# A nanobody against a RelE/ParE family toxin

The target is a type II toxin-antitoxin system RelE/ParE family toxin from Planomonospora, or possibly one domain of it: MARYTVFLDHEAALAASAMPDRVLKEIVSVLGTLAEDPYPGSDMLDPEGPQTERLVVGESVVMTLVINESAHEINVLGVIWTG

The starting binder is a nanobody of 126 residues: QVQLVESGGGSVQAGGSLRLSCAASGNTRILLTMGWFRQAPGKEREGVAALTRFLGSTYYADSVKGRFTVSLDNAKNTVYLQMNSLKPEDTALYYCAAAWAFSSTGWGRPSFYNYWGQGTQVTVSA

Co-folded model of the target and the binder:
């Protein structure tokens, strides 16, 4: 059961839209898993920063996201295709 | 720059069927959720059905479950709403909407969506 709403920031959405279908599908699949619980599948973006700023390293992508716990929202701020 | 154009609205007698289409154009690859809303005169716009691309999840308002089906043709970038067993209460202006977001709980909120079509009228007579 998804606990969070996932929003892509405009810049992240544009970046994702330019990637191959297989990469876009990976992005959406990973975000679907994070929507249930974003913490086990991600790392702190900065070890000295807030826990709600996360780094996600997938097979083909790296994503940065911010969690708004009170609103149950995940905002994807950046997406980089590593392949 | 995404444009949504609805079609397929019209008049039908109660018990009949209609299929609405929403053709998306422009940068459609950013669209993660596509959905249908409706608004009757004097009422607020309400979520009817939605579909999450790639994940395949579908959502429906209780009032339409079992009668309406949302589907997607990826090749045509077109989402459909098949409406069966229509009732006079289904009379409304139907809007297509799309978002670069997905949520099992937020799919029915208008503020969730980034793009909207112009609407197509559905009129169901008794």
């Amino acid at each position: 059961m998804a606990r969070y709403t996932v929003f892509l920031d405009h810049e992240a959405a544009l970046a994702a839209s330019a990637m191959p279908d297989r990469v876009l599908k990976e992005i959406v699949s990973v975000l679907g898993t994070l929507a249930e619980d974003p913490y086990p599948g991600s790392d702190m973006l900065d070890p000295e920063g807030p826990q709600t700023e996360r780094l996600v390293v997938g097979e083909s992508v790296v994503m940065t996201l911010v969690i708004n716990e009170s609103a149950h929202e995940i905002n994807v701020l950046g997406v980089i295709w590593t392949g | 720059q995404v444009q949504l154009v609805e079609s397929g609205g019209g008049s039908v007698q109660a018990g009949g069927s209609l299929r609405l289409s929403c053709a998306a154009s422009g940068n459609t690859r950013i669209l993660l959720t596509m959905g249908w809303f409706r608004q009757a005169p004097g009422k607020e716009r309400e979520g009817v059905a939605a579909l999450t691309r790639f994940l395949g999840s579908t959502y429906y308002a209780d009032s339409v479950k079992g009668r309406f089906t949302v589907s997607l043709d990826n090749a045509k970038n077109t989402v459909y709403l098949q409406m069966n067993s229509l009732k006079p209460e289904d009379t409304a202006l139907y809007y297509c909407a799309a978002a670069w977001a997905f949520s099992s709980t937020g799919w029915g909120r208008p503020s969730f969506y980034n793009y909207w079509g112009q609407g197509t009228q559905v009129t169901v007579s008794a």

The site includes a target strand running through T5, V6, F7 and L8, a helix carrying A13 and S17, and another helix running from D21 through V28 to A35. Target A71 and E73 lie beside the strand. Residues are numbered sequentially along each chain, with no antibody numbering scheme. All structures and binding effects here are computed, and none is measured.

## The strand and the long helix

We begin in the binder's CDR3. With S103H, does the binder become less sticky toward the target? Yes, it is predicted to be far less sticky. Binder S103 sits against target T5 and hydrogen-bonds to it. With histidine there, the model finds no reliable placement for the binder, so we have no new contacts to inspect. A ring may simply be too large for a spot that suits a small hydroxyl. Serine stays.

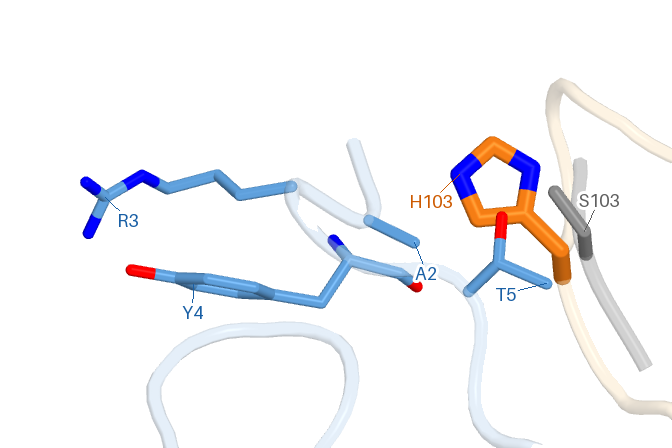
S103H near target Y4 and T5, with the old side chain in gray, the new one in orange and the target's residues in blue. Throughout, dashed lines are the polar contacts of just the one model drawn; some don't hold up in repeat predictions, and the text doesn't count them.

What does F54Y, in CDR2, do to the interaction? Nothing notable, by prediction. Either ring lies across target L24, K25 and V28, so the added hydroxyl seems to be tolerated without finding a use. Elsewhere, binder N27 loses its hydrogen bond to target S17, and binder W100 comes away from target A13. We keep F54.

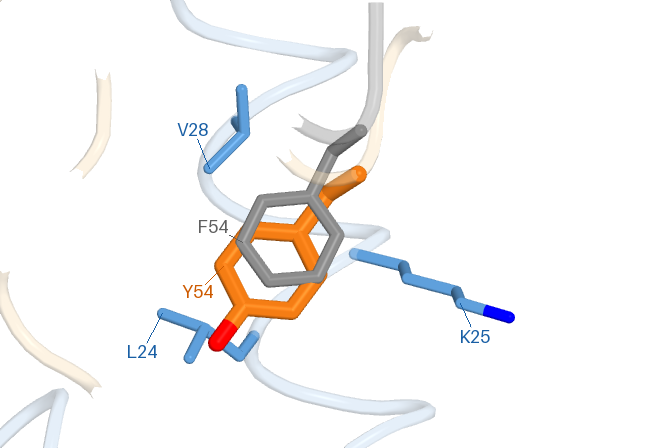
F54Y with target L24, K25 and V28.

Does a variant with both W100L and F102I bind more tightly than the best design so far? Yes, it is predicted to bind more tightly. These CDR3 positions form backbone hydrogen bonds with the target strand, 100 with L8 and 102 with V6, and the pairing survives the loss of the rings. Binder L100 gives up the tryptophan's contacts with target H10 and A13, while binder I102 still meets target V6 and L31 but no longer G32. The binder also loses the bond from N27 to target S17 and the contact of F112 with target F7.

Lost contacts hardly explain a gain. Perhaps smaller side chains let the backbones settle together more easily, but we cannot credit either edit alone. Both are carried forward.

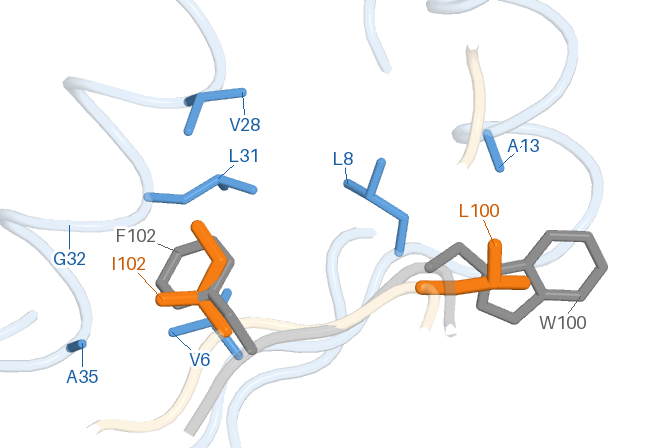
W100L and F102I with target V6, L8, A13, L31 and G32.

## The middle of CDR3

Does T105R hurt or help binding? It hurts badly in the prediction. Binder T105 has no lasting contact with the target, yet with arginine the complex can no longer be modelled with confidence. Contacts offer no explanation, though the long, charged side chain might disturb the loop or be repelled by nearby target R3. Threonine stays.

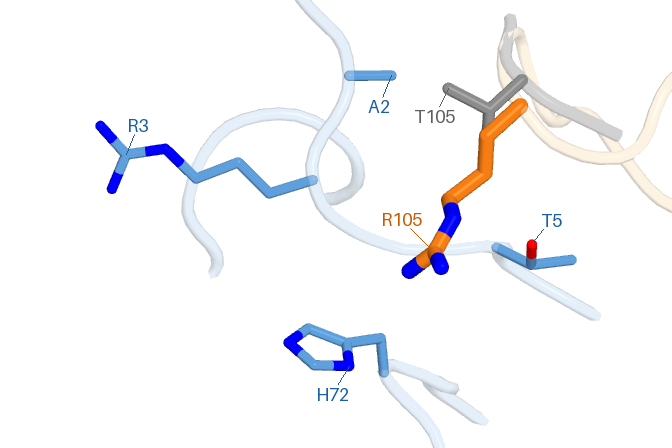
T105R with target A2, R3, T5 and H72.

Now move one position along. With G106R, is the binder less sticky? No, it is predicted to be much stickier. The glycine made no steady contact. The arginine lies along target T5 and E73, hydrogen-bonds to T5 and to the backbone of target A71, and forms a salt bridge with E73. Binder S104 also gains a hydrogen bond to the backbone of target A2.

Arginine plausibly suits this spot because it combines reach, hydrogen-bond donors and a positive charge opposite a glutamate. The contrast with position 105 suggests that where the charge sits is decisive. R106 joins the best design so far.

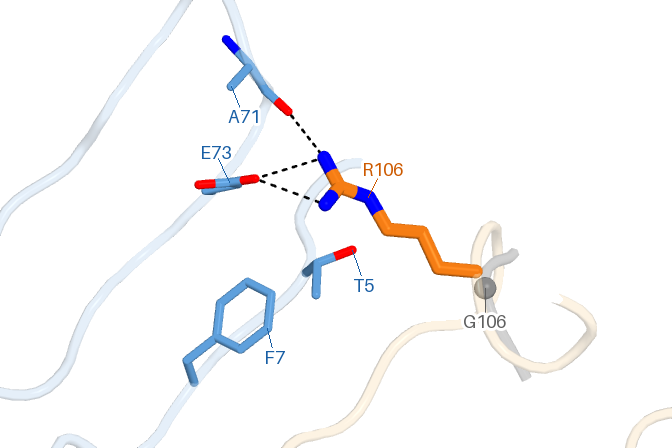
G106R with target T5, F7, A71 and E73.

## Around target F7 and L8

What does L32K, in CDR1, do to the interaction? It is predicted to loosen it greatly. Binder L32 rests against target L8, and the lysine variant yields no trustworthy arrangement of the two proteins. Burying a charge among nonpolar side chains means stripping away its water with nothing to pair it with, which is the likely cost here. We keep leucine.

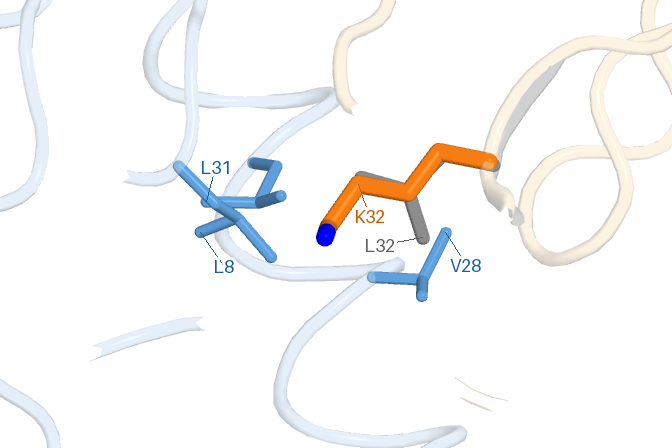
L32K, laid onto the earlier design's pose, with target L8, V28 and L31.

Does F112I bind more tightly than the best design so far? Yes, the computed binding is tighter. At this point binder F112, late in CDR3, touches only target T5. Isoleucine meets target F7 instead. Exchanging a partly polar neighbour for an aromatic ring probably gives this hydrophobic position a better match. I112 is carried forward.

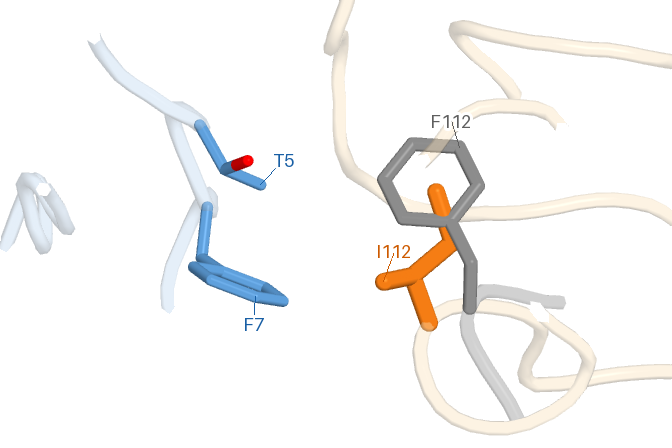
F112I with target T5 and F7.

Do I30L and L100A together hurt or help? Neither, as far as the prediction can tell. In the best design so far, binder I30 in CDR1 spans target A13, L14 and S17, and binder L100 has regained contact with target H10 and A13. After the edits, L30 reaches only A13, and A100 retains only its backbone bond to target L8. Those side-chain contacts appear dispensable, unless the two edits offset each other. Neither edit is kept.

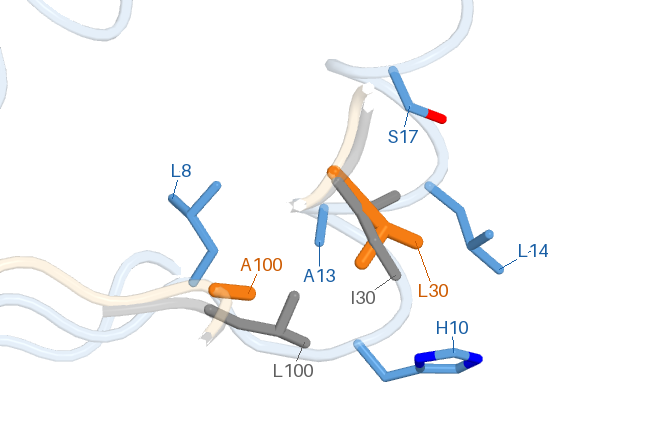
I30L and L100A with target L8, H10, A13, L14 and S17.

## CDR1, CDR2 and the target's helices

With L55V and I102V, does the binder become less sticky? Yes, the predicted loss is large. Binder V55, in CDR2, holds the leucine's contact with target V28 and adds target S29. Binder V102 keeps the backbone bond to target V6 and still touches target V6 and L31. The contacts therefore do not account for the result. Each edit removes a carbon and may leave a looser hydrophobic fit, but we cannot say which matters. L55 and I102 remain.

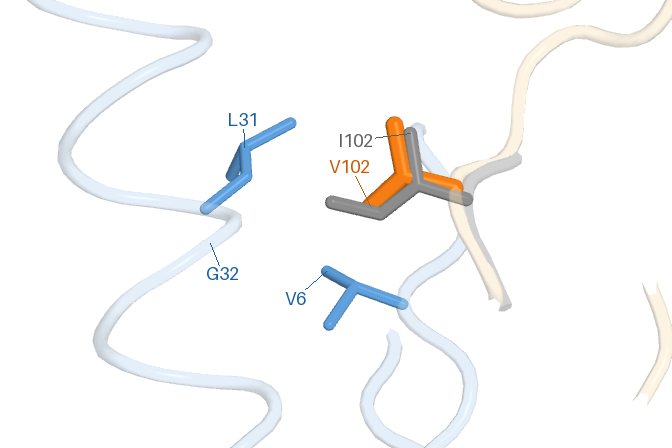
I102V with target V6, L31 and G32.

What does L31V, in the binder's CDR1, do to the interaction? The interaction is predicted to hold as it was. Neither leucine nor valine makes lasting contact with the target, so a modest change of size here seems to go unnoticed. The binder keeps its leucine.

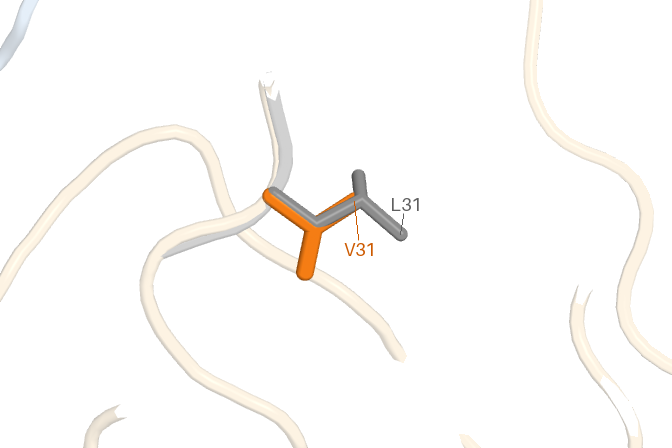
The binder's L31V edit, with no target residue close enough to be drawn.

Does N27Q bind more tightly than the best design so far? No, predicted binding is essentially unchanged. Binder N27, in CDR1, by now only grazes target L14 and S17, and the longer glutamine just brushes L14. This looks like the rim of the interface, where an amide can stay in water at either length. N27 stays.

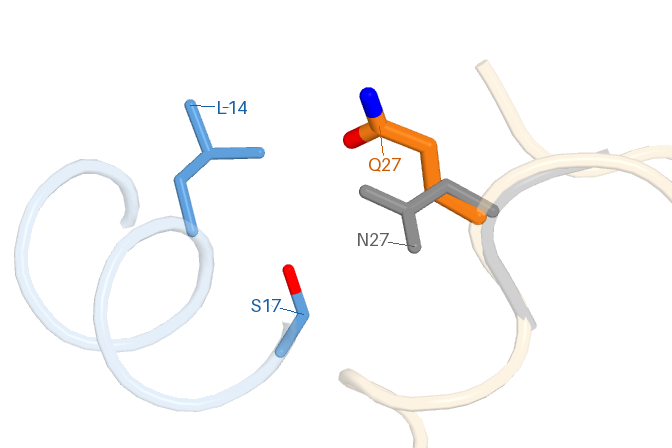
N27Q with target L14 and S17.

Do I30A, R53K and S104A, made together, hurt or help? They help, according to the prediction. Binder A30 still touches target A13 but lets go of L14 and S17. Binder K53, in CDR2, skims target V28 just as the arginine did. Binder A104, in CDR3, has lost the serine's bond to the backbone of target A2 and only lightly meets target M1 and A2.

The contacts do not reveal the source of the gain. Smaller side chains may ease crowding, but no variant separates these edits. All three are carried forward.

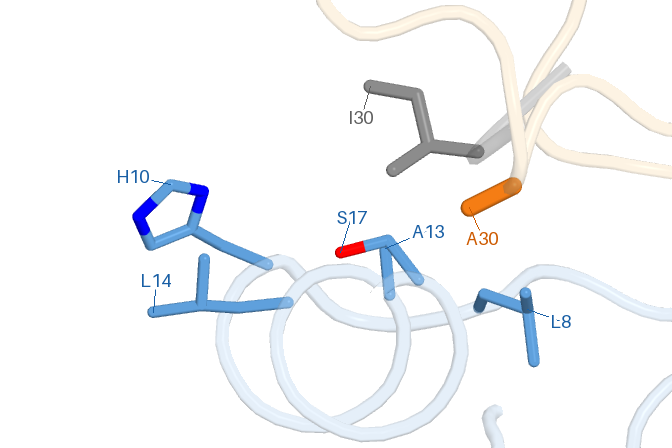
I30A with target A13, L14 and S17.

## The backbone pairing and its flanks

With L100I and S103T, is the binder less sticky? Yes, it is predicted to be less sticky. Binder I100 keeps the backbone bond to target L8, but its side chain meets L8 in place of target A13. Binder T103 preserves the serine's hydrogen bond and contact with target T5, while binder I102 slips off the side of target V6. Both new residues branch right next to the backbone, which could crowd the paired strands, though either might be responsible. We keep L100 and S103.

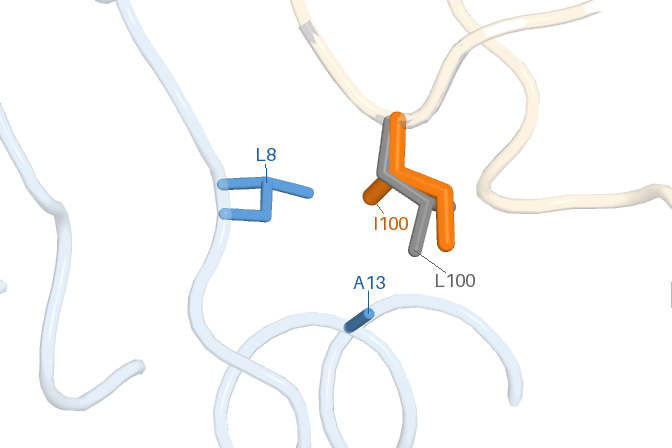
L100I with target L8 and A13.

What does R29F, in CDR1, do to the interaction? It loosens it sharply in the prediction. Binder R29 hydrogen-bonds to the backbones of target S17 and M19, lies against target S17 and L24, and forms a salt bridge with target D21. Phenylalanine retains only the contact with S17. The end of a helix typically exposes backbone carbonyls, and with an aspartate close by, this spot seems made for a positively charged donor. An aromatic ring can neither donate those bonds nor balance the charge. R29 stays.

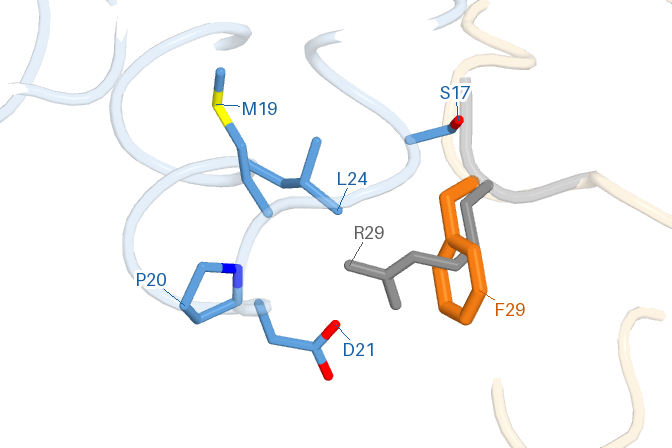
R29F with target S17, M19, P20, D21 and L24.

Does a variant with L100I and A101L bind more tightly than the best design so far? No, predicted binding is far weaker. Before the edits, binder L100 pairs with the backbone of target L8 and touches target A13, and binder A101 sits against target F7. Afterwards the model cannot settle on how the proteins meet. L100I also appeared in a milder loss, which casts suspicion on a leucine too bulky for the space beside F7. However, A101L is never tried alone. Neither edit is kept.

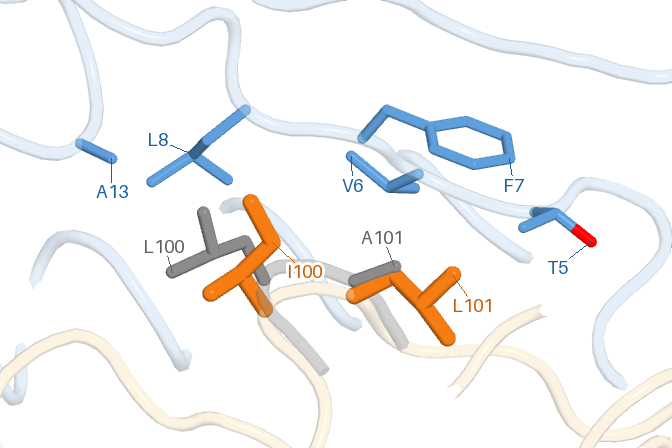
L100I and A101L with target V6, F7, L8 and A13.

Does I102L hurt or help? Neither; the computed binding is about the same. Binder L102 keeps the backbone bond to target V6 and the contact with target L31, but its side chain no longer rests on V6. Meanwhile binder L32 gains a contact with target L31, which may compensate. The position seems to accept either shape at this size, and I102 remains.

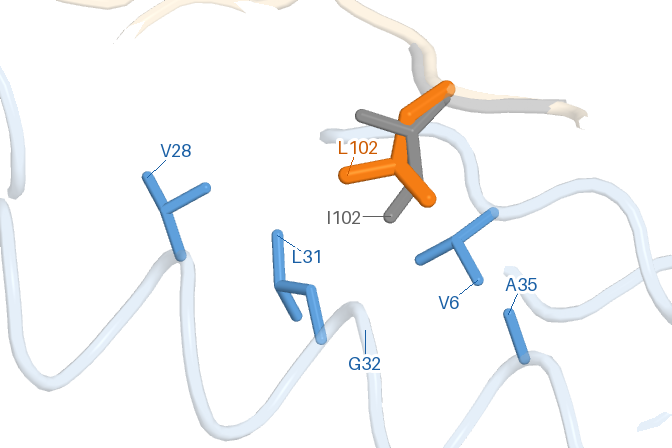
I102L with target V6, V28, L31, G32 and A35.

## The outer parts of CDR3 and CDR2

With R109E, does the binder become less sticky? No, it is predicted to be about equally sticky. This CDR3 position makes no steady target contact with either charge. Binder R106 does lose its bond to the backbone of target A71 and its close fit against target E73, though not the salt bridge. Charge away from the contact surface seems to count for little here. R109 stays.

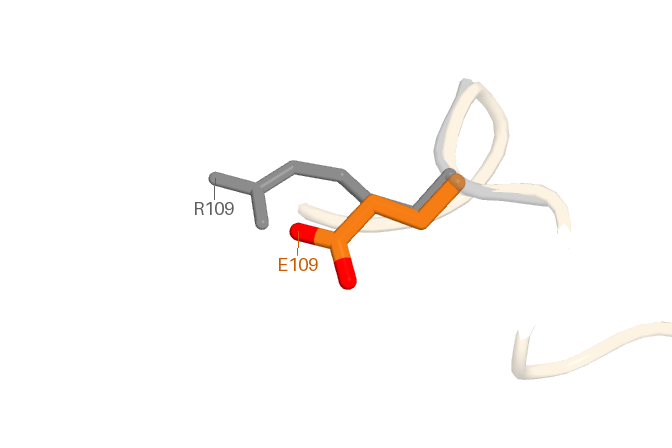
R109E, with no target residue close enough to be drawn.

What do K53D, L55F and A101S do to the interaction? Together they are predicted to loosen it. Binder D53 loses the lysine's faint contact with target V28, and binder F55 meets target G32 instead of V28. Binder F54 likewise gains G32 while leaving target L24 and K25. Binder S101 still touches target F7, binder N27 regains its bond to target S17, and binder L32 picks up target L31.

CDR2 appears to slide along the helix, trading substantial side chains for a glycine with little surface to offer. That could explain the loss, but so could a polar serine against F7. None of these edits is kept.

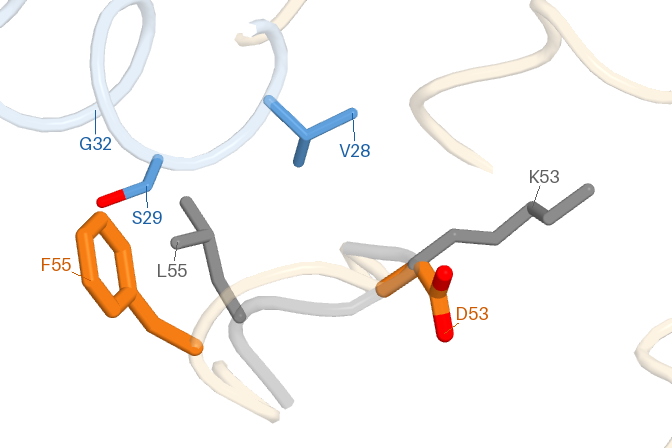
K53D and L55F with target V28, S29 and G32.

## What this target wants from a binder

The best design overall comes from the step that made I30A, R53K and S104A, and it also carries W100L, F102I, G106R and F112I. It is predicted to bind far better than the starting design, with a confidently modelled interface.

Its sequence is: QVQLVESGGGSVQAGGSLRLSCAASGNTRALLTMGWFRQAPGKEREGVAALTKFLGSTYYADSVKGRFTVSLDNAKNTVYLQMNSLKPEDTALYYCAAALAISATRWGRPSIYNYWGQGTQVTVSA

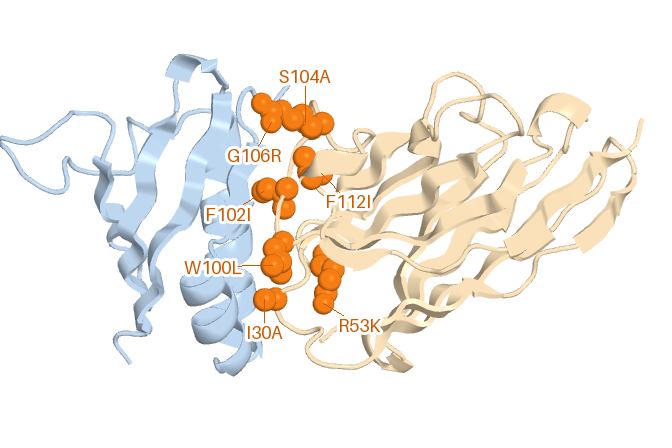
The whole final complex, with the target in pale blue, the binder in pale orange and the side chains that differ from the start as orange spheres.

The predictions favor a CDR3 that pairs its backbone with the target strand, binder position 100 with L8 and position 102 with V6. Along that stretch they favor leucine at 100, alanine at 101 against target F7, isoleucine or leucine at 102 against target L31, and a small serine at 103 to bond with target T5.

They also favor an arginine on each flank: binder R29 for target D21 and the neighbouring backbone, and binder R106 for target E73 and T5. The remaining interface is mainly hydrophobic, with binder I112 on target F7, binder L32 on target L8, an aromatic ring at binder 54 across target L24, K25 and V28, and binder L55 on V28. Alanine suffices at binder 30, and binder positions 27, 31 and 109 tolerate the edits tried.

The predictions argue against lysine at binder 32, arginine at 105, histidine at 103 and phenylalanine at 29. With less certainty, because those edits came in groups, they also discourage extra bulk at 101, isoleucine at 100, and shortening both 55 and 102 to valine.